# Designing a minibinder against a DUF1330 domain-containing protein

The site on this DUF1330 domain-containing protein poses a mixed chemical problem. Its strands offer backbone groups in need of hydrogen-bond partners, flanked by hydrophobic side chains and several acidic ones. A binder has to pair with the backbone, cover the nonpolar surface and accommodate the charges. All structures and binding outcomes here are computed predictions, not measurements.

Target sequence: MTAKIPEEGIEKFNEYESHVLPLLHEHGAKMERRLQSPDRLIEIHIIWFPSSQSFENYCTDPRRNEHIYLLVESGAEIELRVMKDLK

Starting binder, 94 residues: NNEPIRVILVFRLGRPMGPRERRAYRIMLRAAREYRRFREAVDQSERRARRKIREAARILTRMNDEFQEAIQTGRYDLDFFRRKLRRFQRVLAE

Computed backbone of the complex, before any changes:
């Protein structure tokens, strides 16, 4: 357990989110689930995008990218999966 | 194709890093810190410029108020206007 270090990383991560999550709606996206572990060290997002192009546009949005330094400073490890509905 | 997708993101904080991973992270962290310093310098410069604009506008407002009063009285204190212009110019030059 790394309890001493996480508070500074959590603060940077929260600051990052405060800037980038509001941009989702400008790309037509919807945060369907936002889940956090009790110790706040794991966060899971399930985000709906109307198309792959919309997702790519969000990823390259300069307003999002200018805040990446906060994500870097948080030390967050990121795992990403693109999914489609089966049917 | 314009079909909807879902993106799943998992963020993990506080994981231990292996030696090569930590080395790469430190390089990236140095870039992030240099970016932060530059961003803060730009913000400070912008705040300074905004302070200059506010102060200059205050001085110009005082000059205009005096001018409107002078229209009513017929008396114009040219030394007042000269002093305010000099102060106005100093504010913008700072």
């Amino acid at each position: 357990m790394t309890a001493k270090i996480p508070e500074e990383g959590i603060e940077k991560f929260n600051e990052y989110e405060s800037h980038v999550l509001p941009l989702l709606h400008e790309h037509g996206a919807k945060m369907e689930r936002r889940l956090q572990s009790p110790d706040r060290l794991i966060e899971i997002h399930i985000i709906w995008f109307p198309s792959s192009q919309s997702f790519e546009n969000y990823c390259t949005d300069p307003r999002r990218n200018e805040h990446i330094y906060l994500l870097v400073e948080s030390g967050a490890e990121i795992e990403l999966r693109v999914m489609k509905d089966l049917k | 194709n314009n079909e909807p997708i879902r993106v799943i993101l998992v963020f993990r904080l506080g994981r231990p890093m292996g030696p090569r991973e930590r080395r790469a992270y430190r390089i990236m962290l140095r870039a992030a810190r240099e970016y932060r310093r530059f961003r803060e310098a730009v913000d400070q410069s912008e705040r300074r410029a905004r302070r200059k604009i506010r102060e200059a506008a205050r001085i110009l407002t005082r000059m205009n108020d005096e001018f409107q009063e002078a229209i009513q009285t017929g008396r114009y204190d040219l030394d007042f206007f000269r002093r305010k212009l000099r102060r106005f110019q100093r504010v913008l030059a700072e």

Binder strand 1 runs between two target strands, hydrogen-bonding to target residues 41–49 on one side and 77–83 on the other. Binder helix 1 lies against the target helix bearing E66, Y69 and V72. Each design is made from the best design so far, initially the starting binder.

## 1. N2Y+R6P

With N2Y+R6P, the binder is expected to bind less tightly. Binder loop position 2 only grazes the target either way. In strand 1, proline keeps a backbone hydrogen bond with target M83 but loses the arginine's salt bridges to target E32 and D85. Lost charge pairing and proline's poor fit to strands are plausible causes, though neither mutation is isolated.

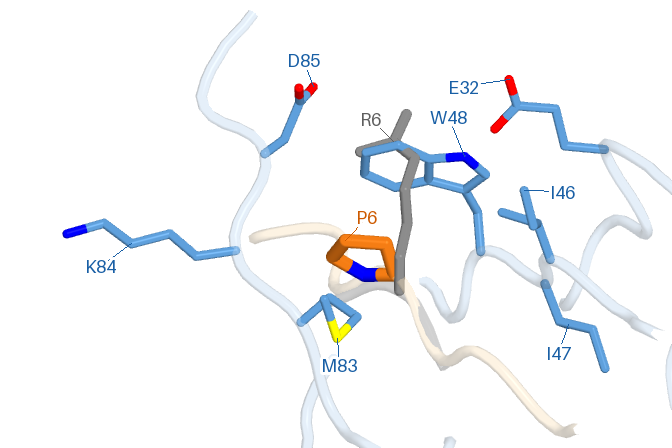
R6P, with the old side chain gray, the new one orange, and target residues including E32, W48, M83 and D85 blue. Here and below, any dashes link polar atoms that lie close in one sampled model; only those that persist from model to model count as bonds in the text.

## 2. L9V

L9V gives a binder predicted to be as tight as the best design so far. Valine preserves this strand residue's backbone bond with target H45 and its contact with target L80, so the shorter side chain seems sufficient. Ties are not carried forward.

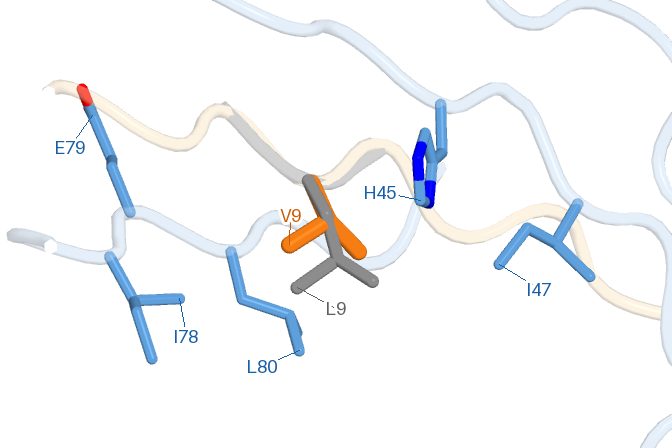
L9V beside target H45, I47 and L80.

## 3. I8V

I8V probably makes no difference to binding. Both residues pair with the backbone of target R81 and rest against target M83, suggesting that isoleucine's extra carbon adds little here.

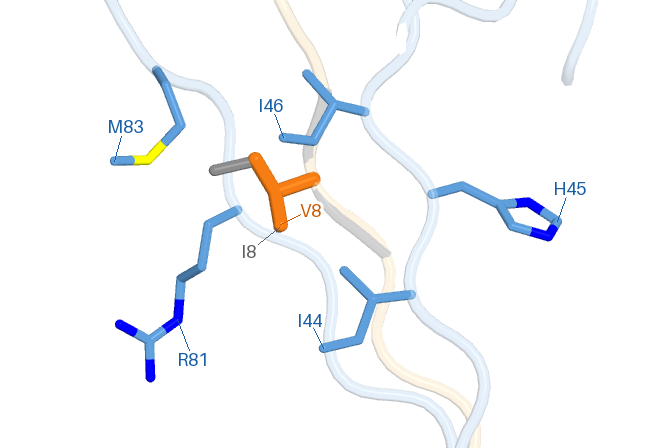
I8V with target I46, R81 and M83.

## 4. V7W

Comparing V7W with the best design so far, the predicted advantage goes to the existing design. Tryptophan keeps valine's contacts with target F49, F55 and L80 and reaches target Y58, but neighboring binder residues I5 and R6 lose some packing. The bulky ring may unsettle this end of the strand.

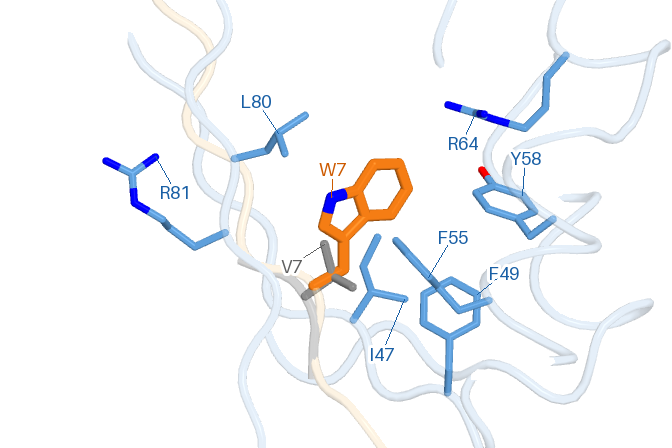
V7W among target F49, F55, Y58 and L80.

## 5. Y35F

The modelled effect of Y35F on binding is neutral. Removing the hydroxyl from this helix 1 residue costs a hydrogen bond to the backbone of target E66, while the ring still lies against target E66 and Y69. That bond appears dispensable.

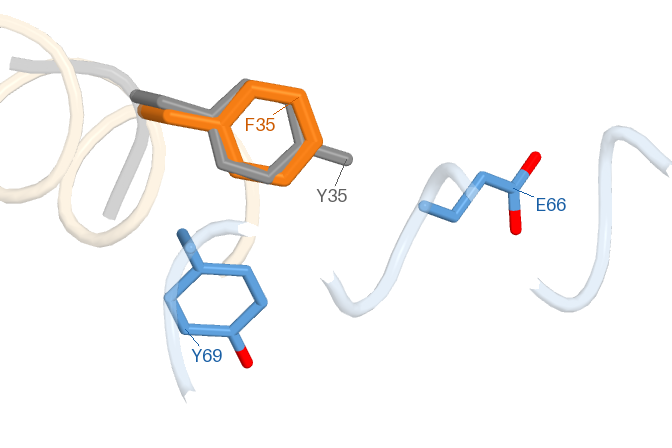
Y35F next to target E66 and Y69.

## 6. F11L+A32L

Note on F11L+A32L: predicted binding drops sharply. In strand 1, leucine fails to reach target L71 as phenylalanine does. In helix 1, the enlarged residue 32 trades target V72 for E73, and binder L29 and Y35 lose contacts. An underfilled pocket and a crowded helix could both contribute.

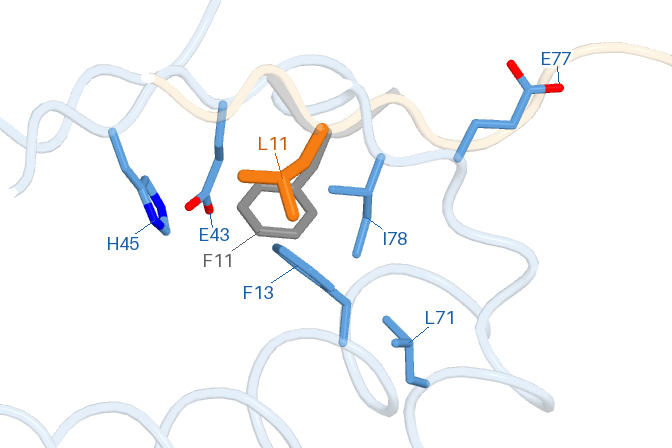
F11L with target F13, H45, L71 and I78.

## 7. Y25Q

With Y25Q, the binder is expected to hold the target less tightly. Glutamine retains the hydrogen bond to the backbone of target V72 and touches target T2, but the ring's packing against target V72 and G75 disappears. Other helix 1 contacts rearrange, so the aromatic surface may help seat this helix.

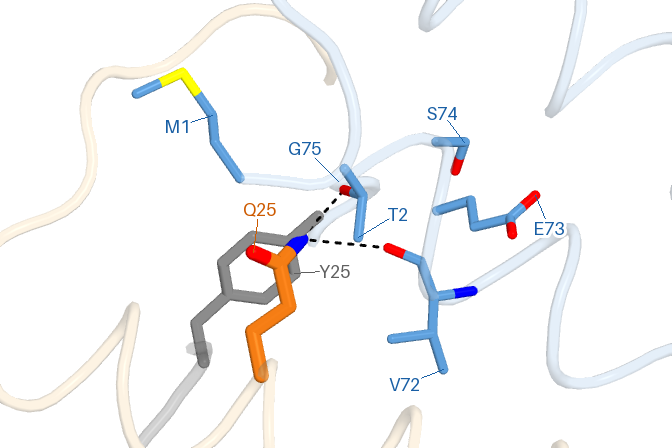
Y25Q near target T2, V72 and G75.

## 8. V7A

The mutation under evaluation is V7A, and the result is computed to bind as tightly as the best design so far. Alanine gives up target L80 but keeps target F49 and F55 and the backbone bond with target I47. This position seems to tolerate shrinking better than the bulk of tryptophan.

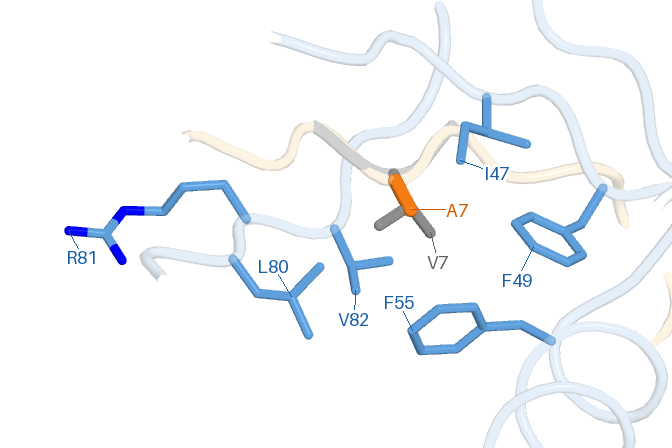
V7A with target I47, F49, F55 and L80.

## 9. R20E

R20E probably leaves binding unchanged. Neither side chain at this helix 1 position makes lasting contact with the target, which likely explains why even a charge reversal is tolerated.

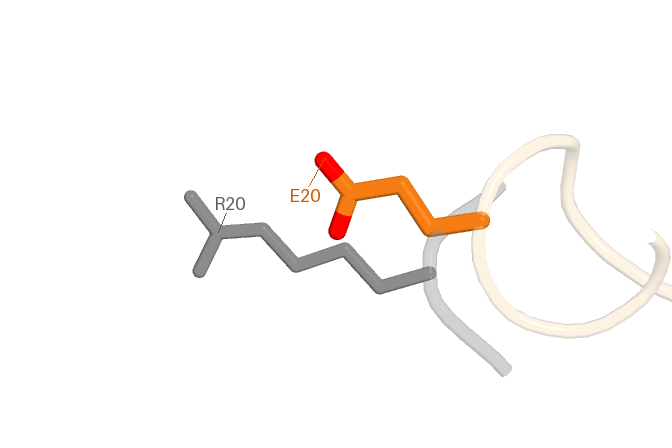
R20E, with no target residue near enough to draw.

## 10. I8A+L13A

Between I8A+L13A and the best design so far, predicted binding strongly favors the latter. Binder A8 still touches target M83. Binder A13, in the loop after strand 1, keeps its backbone bond but loses all of leucine's packing against target I10, F13, L41, S74 and A76. Emptying that hydrophobic pocket is the likelier cause, although I8A may share the cost.

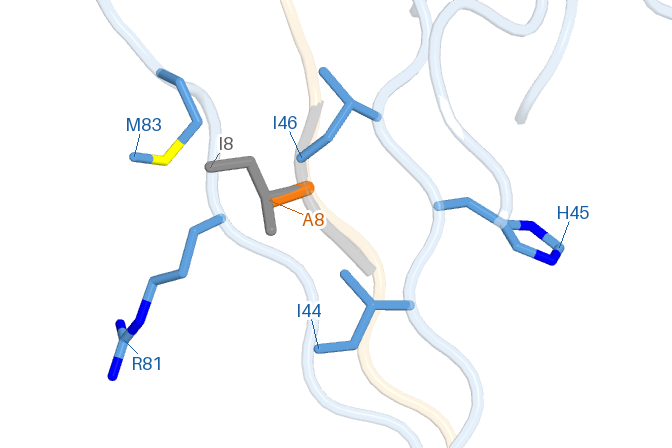
I8A beside target I46, R81 and M83.

## 11. L13V+R39Q

The computed effect of L13V+R39Q on binding is detrimental. Valine stays in the pocket and gains target G9, but no longer packs against target L41 or S74. In helix 1, glutamine replaces arginine's salt bridge to target E66 and contacts with target H67 and Y69 with a hydrogen bond to the E66 backbone. Either mutation could be responsible.

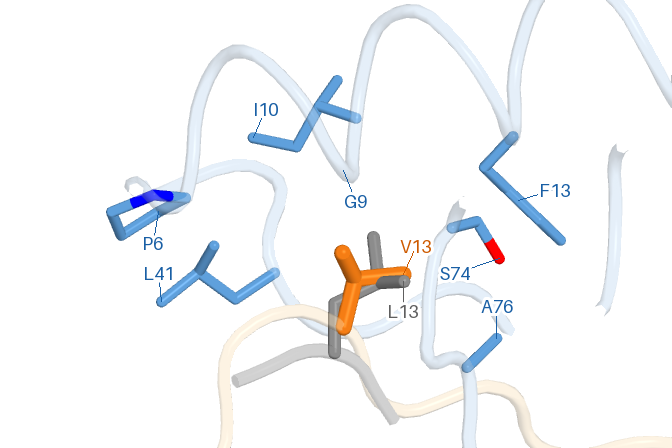
L13V among target G9, I10, F13, L41, S74 and A76.

## 12. I8L+R12N

Note on I8L+R12N: predicted binding stays put. Leucine covers target M83 as isoleucine does, and asparagine maintains arginine's backbone pairing with target E77. Strand pairing uses main-chain atoms, which may be why both swaps are accepted.

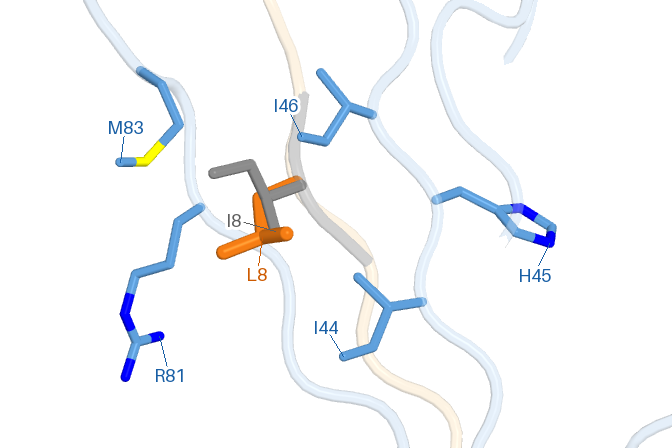
I8L with target I46, R81 and M83.

## 13. F11L

With F11L alone, the binder is expected to bind less tightly. Leucine again keeps target F13, E43, H45 and I78 but misses target L71, and binder V10 loses target I44. The larger, flat ring apparently fills this space better. The loss is milder than in design 6, implying that A32L adds its own penalty there. The starting binder remains the best design so far.

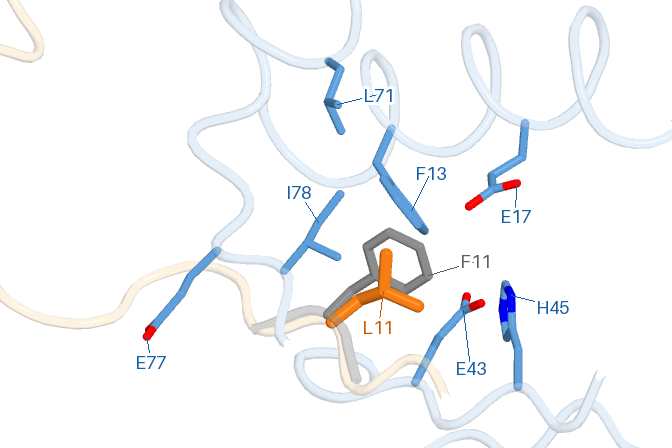
F11L among target F13, E43, H45, L71 and I78.

## 14. R39P

R39P yields a binder predicted to be far tighter than the best design so far, and it is carried forward. Proline surrenders the salt bridge to target E66 and the contacts with target H67 and Y69, only brushing E66. The gains appear on helix 2, where binder A57 meets target N65, binder T61 hydrogen-bonds to it, and binder L60 packs against target I68. Proline restricts the backbone and disrupts helical hydrogen bonding, so it may reshape helix 1 and let helix 2 settle onto the target.

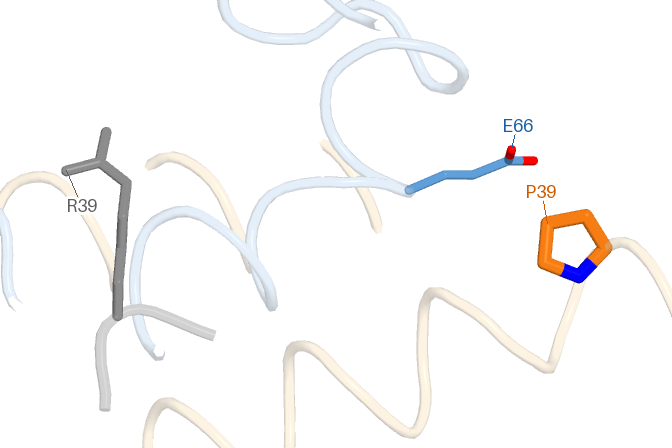
R39P near target E66, with the old binder laid onto the new pose.

## 15. L13F+Q68N

L13F+Q68N probably makes no difference to binding. Phenylalanine occupies leucine's pocket, gaining target G9 and losing target S74, consistent with room for either large hydrophobic residue. On helix 2, the shorter asparagine keeps glutamine's contacts with target I78 but drops the hydrogen bond to the backbone of target A76. Neither mutation is kept.

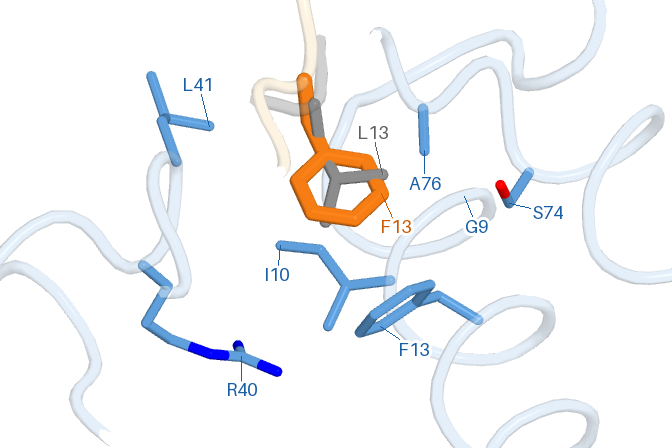
L13F with target G9, I10, F13, L41 and A76.

## 16. R54L

For R54L versus the best design so far, a large predicted advantage lies with the existing design. This helix 2 arginine only skims target P62, and leucine has no stable partner. The pose shifts, with binder L13, R15 and M28 losing contacts while binder F11, G14 and P16 gain others. The local contacts do not explain so large a loss.

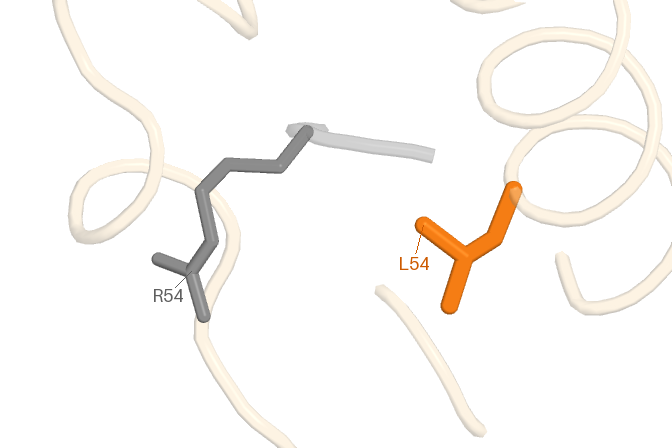
R54L, with the old binder laid onto the new pose and no target residue near enough to draw.

## 17. R12Y+I71V

The predicted effect of R12Y+I71V on binding is favorable, and both mutations join R39P. Tyrosine keeps the backbone bond with target E77, adds packing against target I42 and E79, and hydrogen-bonds to E79. On helix 2, valine touches target E77 as isoleucine does. A ring with a polar tip suits this partly nonpolar, partly acidic patch and may explain the gain, but the mutations are not tested separately.

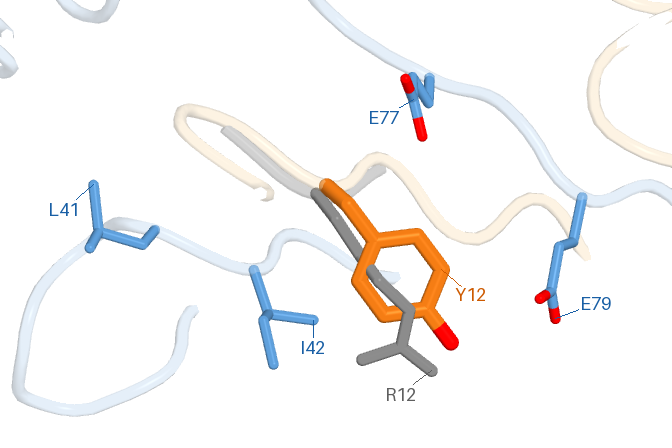
R12Y beside target L41, I42, E77 and E79.

## 18. R6E+L9W

Note on R6E+L9W: predicted binding falls steeply, and the pair is discarded. Glutamate puts a negative charge beside target E32 and D85, where arginine forms salt bridges. Tryptophan adds target I47, F49 and F55 to leucine's contact with target L80, while binder Y25 loses contacts. Repulsion is a likely cause, and crowding by tryptophan may contribute.

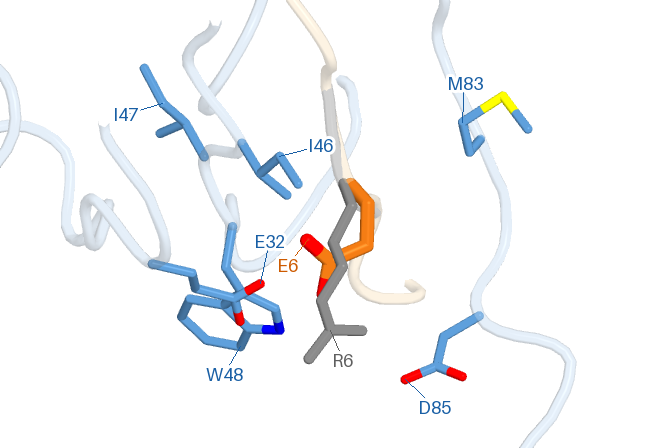
R6E with target E32, W48, M83 and D85.

## The final design

The best design overall is R12Y+R39P+I71V, predicted to bind far more tightly than the start, with a confidently modelled interface.

Final sequence: NNEPIRVILVFYLGRPMGPRERRAYRIMLRAAREYRRFPEAVDQSERRARRKIREAARILTRMNDEFQEAVQTGRYDLDFFRRKLRRFQRVLAE

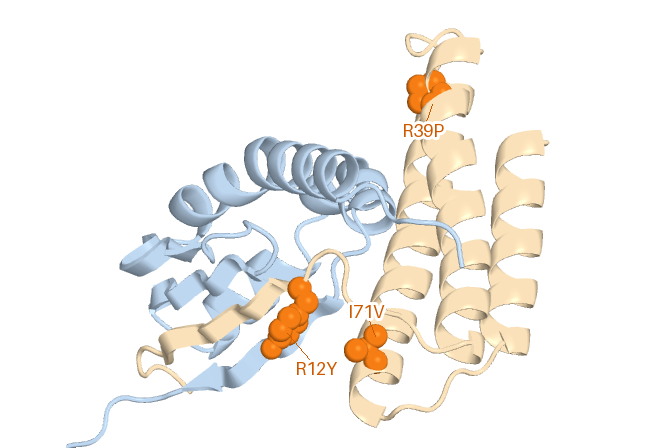
The final complex, with the target pale blue, the binder pale orange and side chains that differ from the start as orange spheres.

## What this target wants from a binder

The predictions favor a binder strand paired along both edges and anchored by hydrophobic side chains. Phenylalanine is preferred to leucine at binder position 11. Paired mutations suggest leucine or phenylalanine at 13, arginine at 6 facing target E32 and D85, and tyrosine at 12 over target I42 and E79. Modest aliphatic residues suffice at binder positions 7 to 9.

In the binder's helices, the predictions favor tyrosine at 25, a small residue at 32, arginine at 54 for unclear reasons, and proline at 39, which accompanies added helix 2 contacts with target N65 and I68. The hydroxyl at binder position 35 and the charge at 20 seem optional.

They disfavor tryptophan at binder position 7 and, on the evidence of paired mutations, proline or glutamate at 6, tryptophan at 9 and small residues at 13.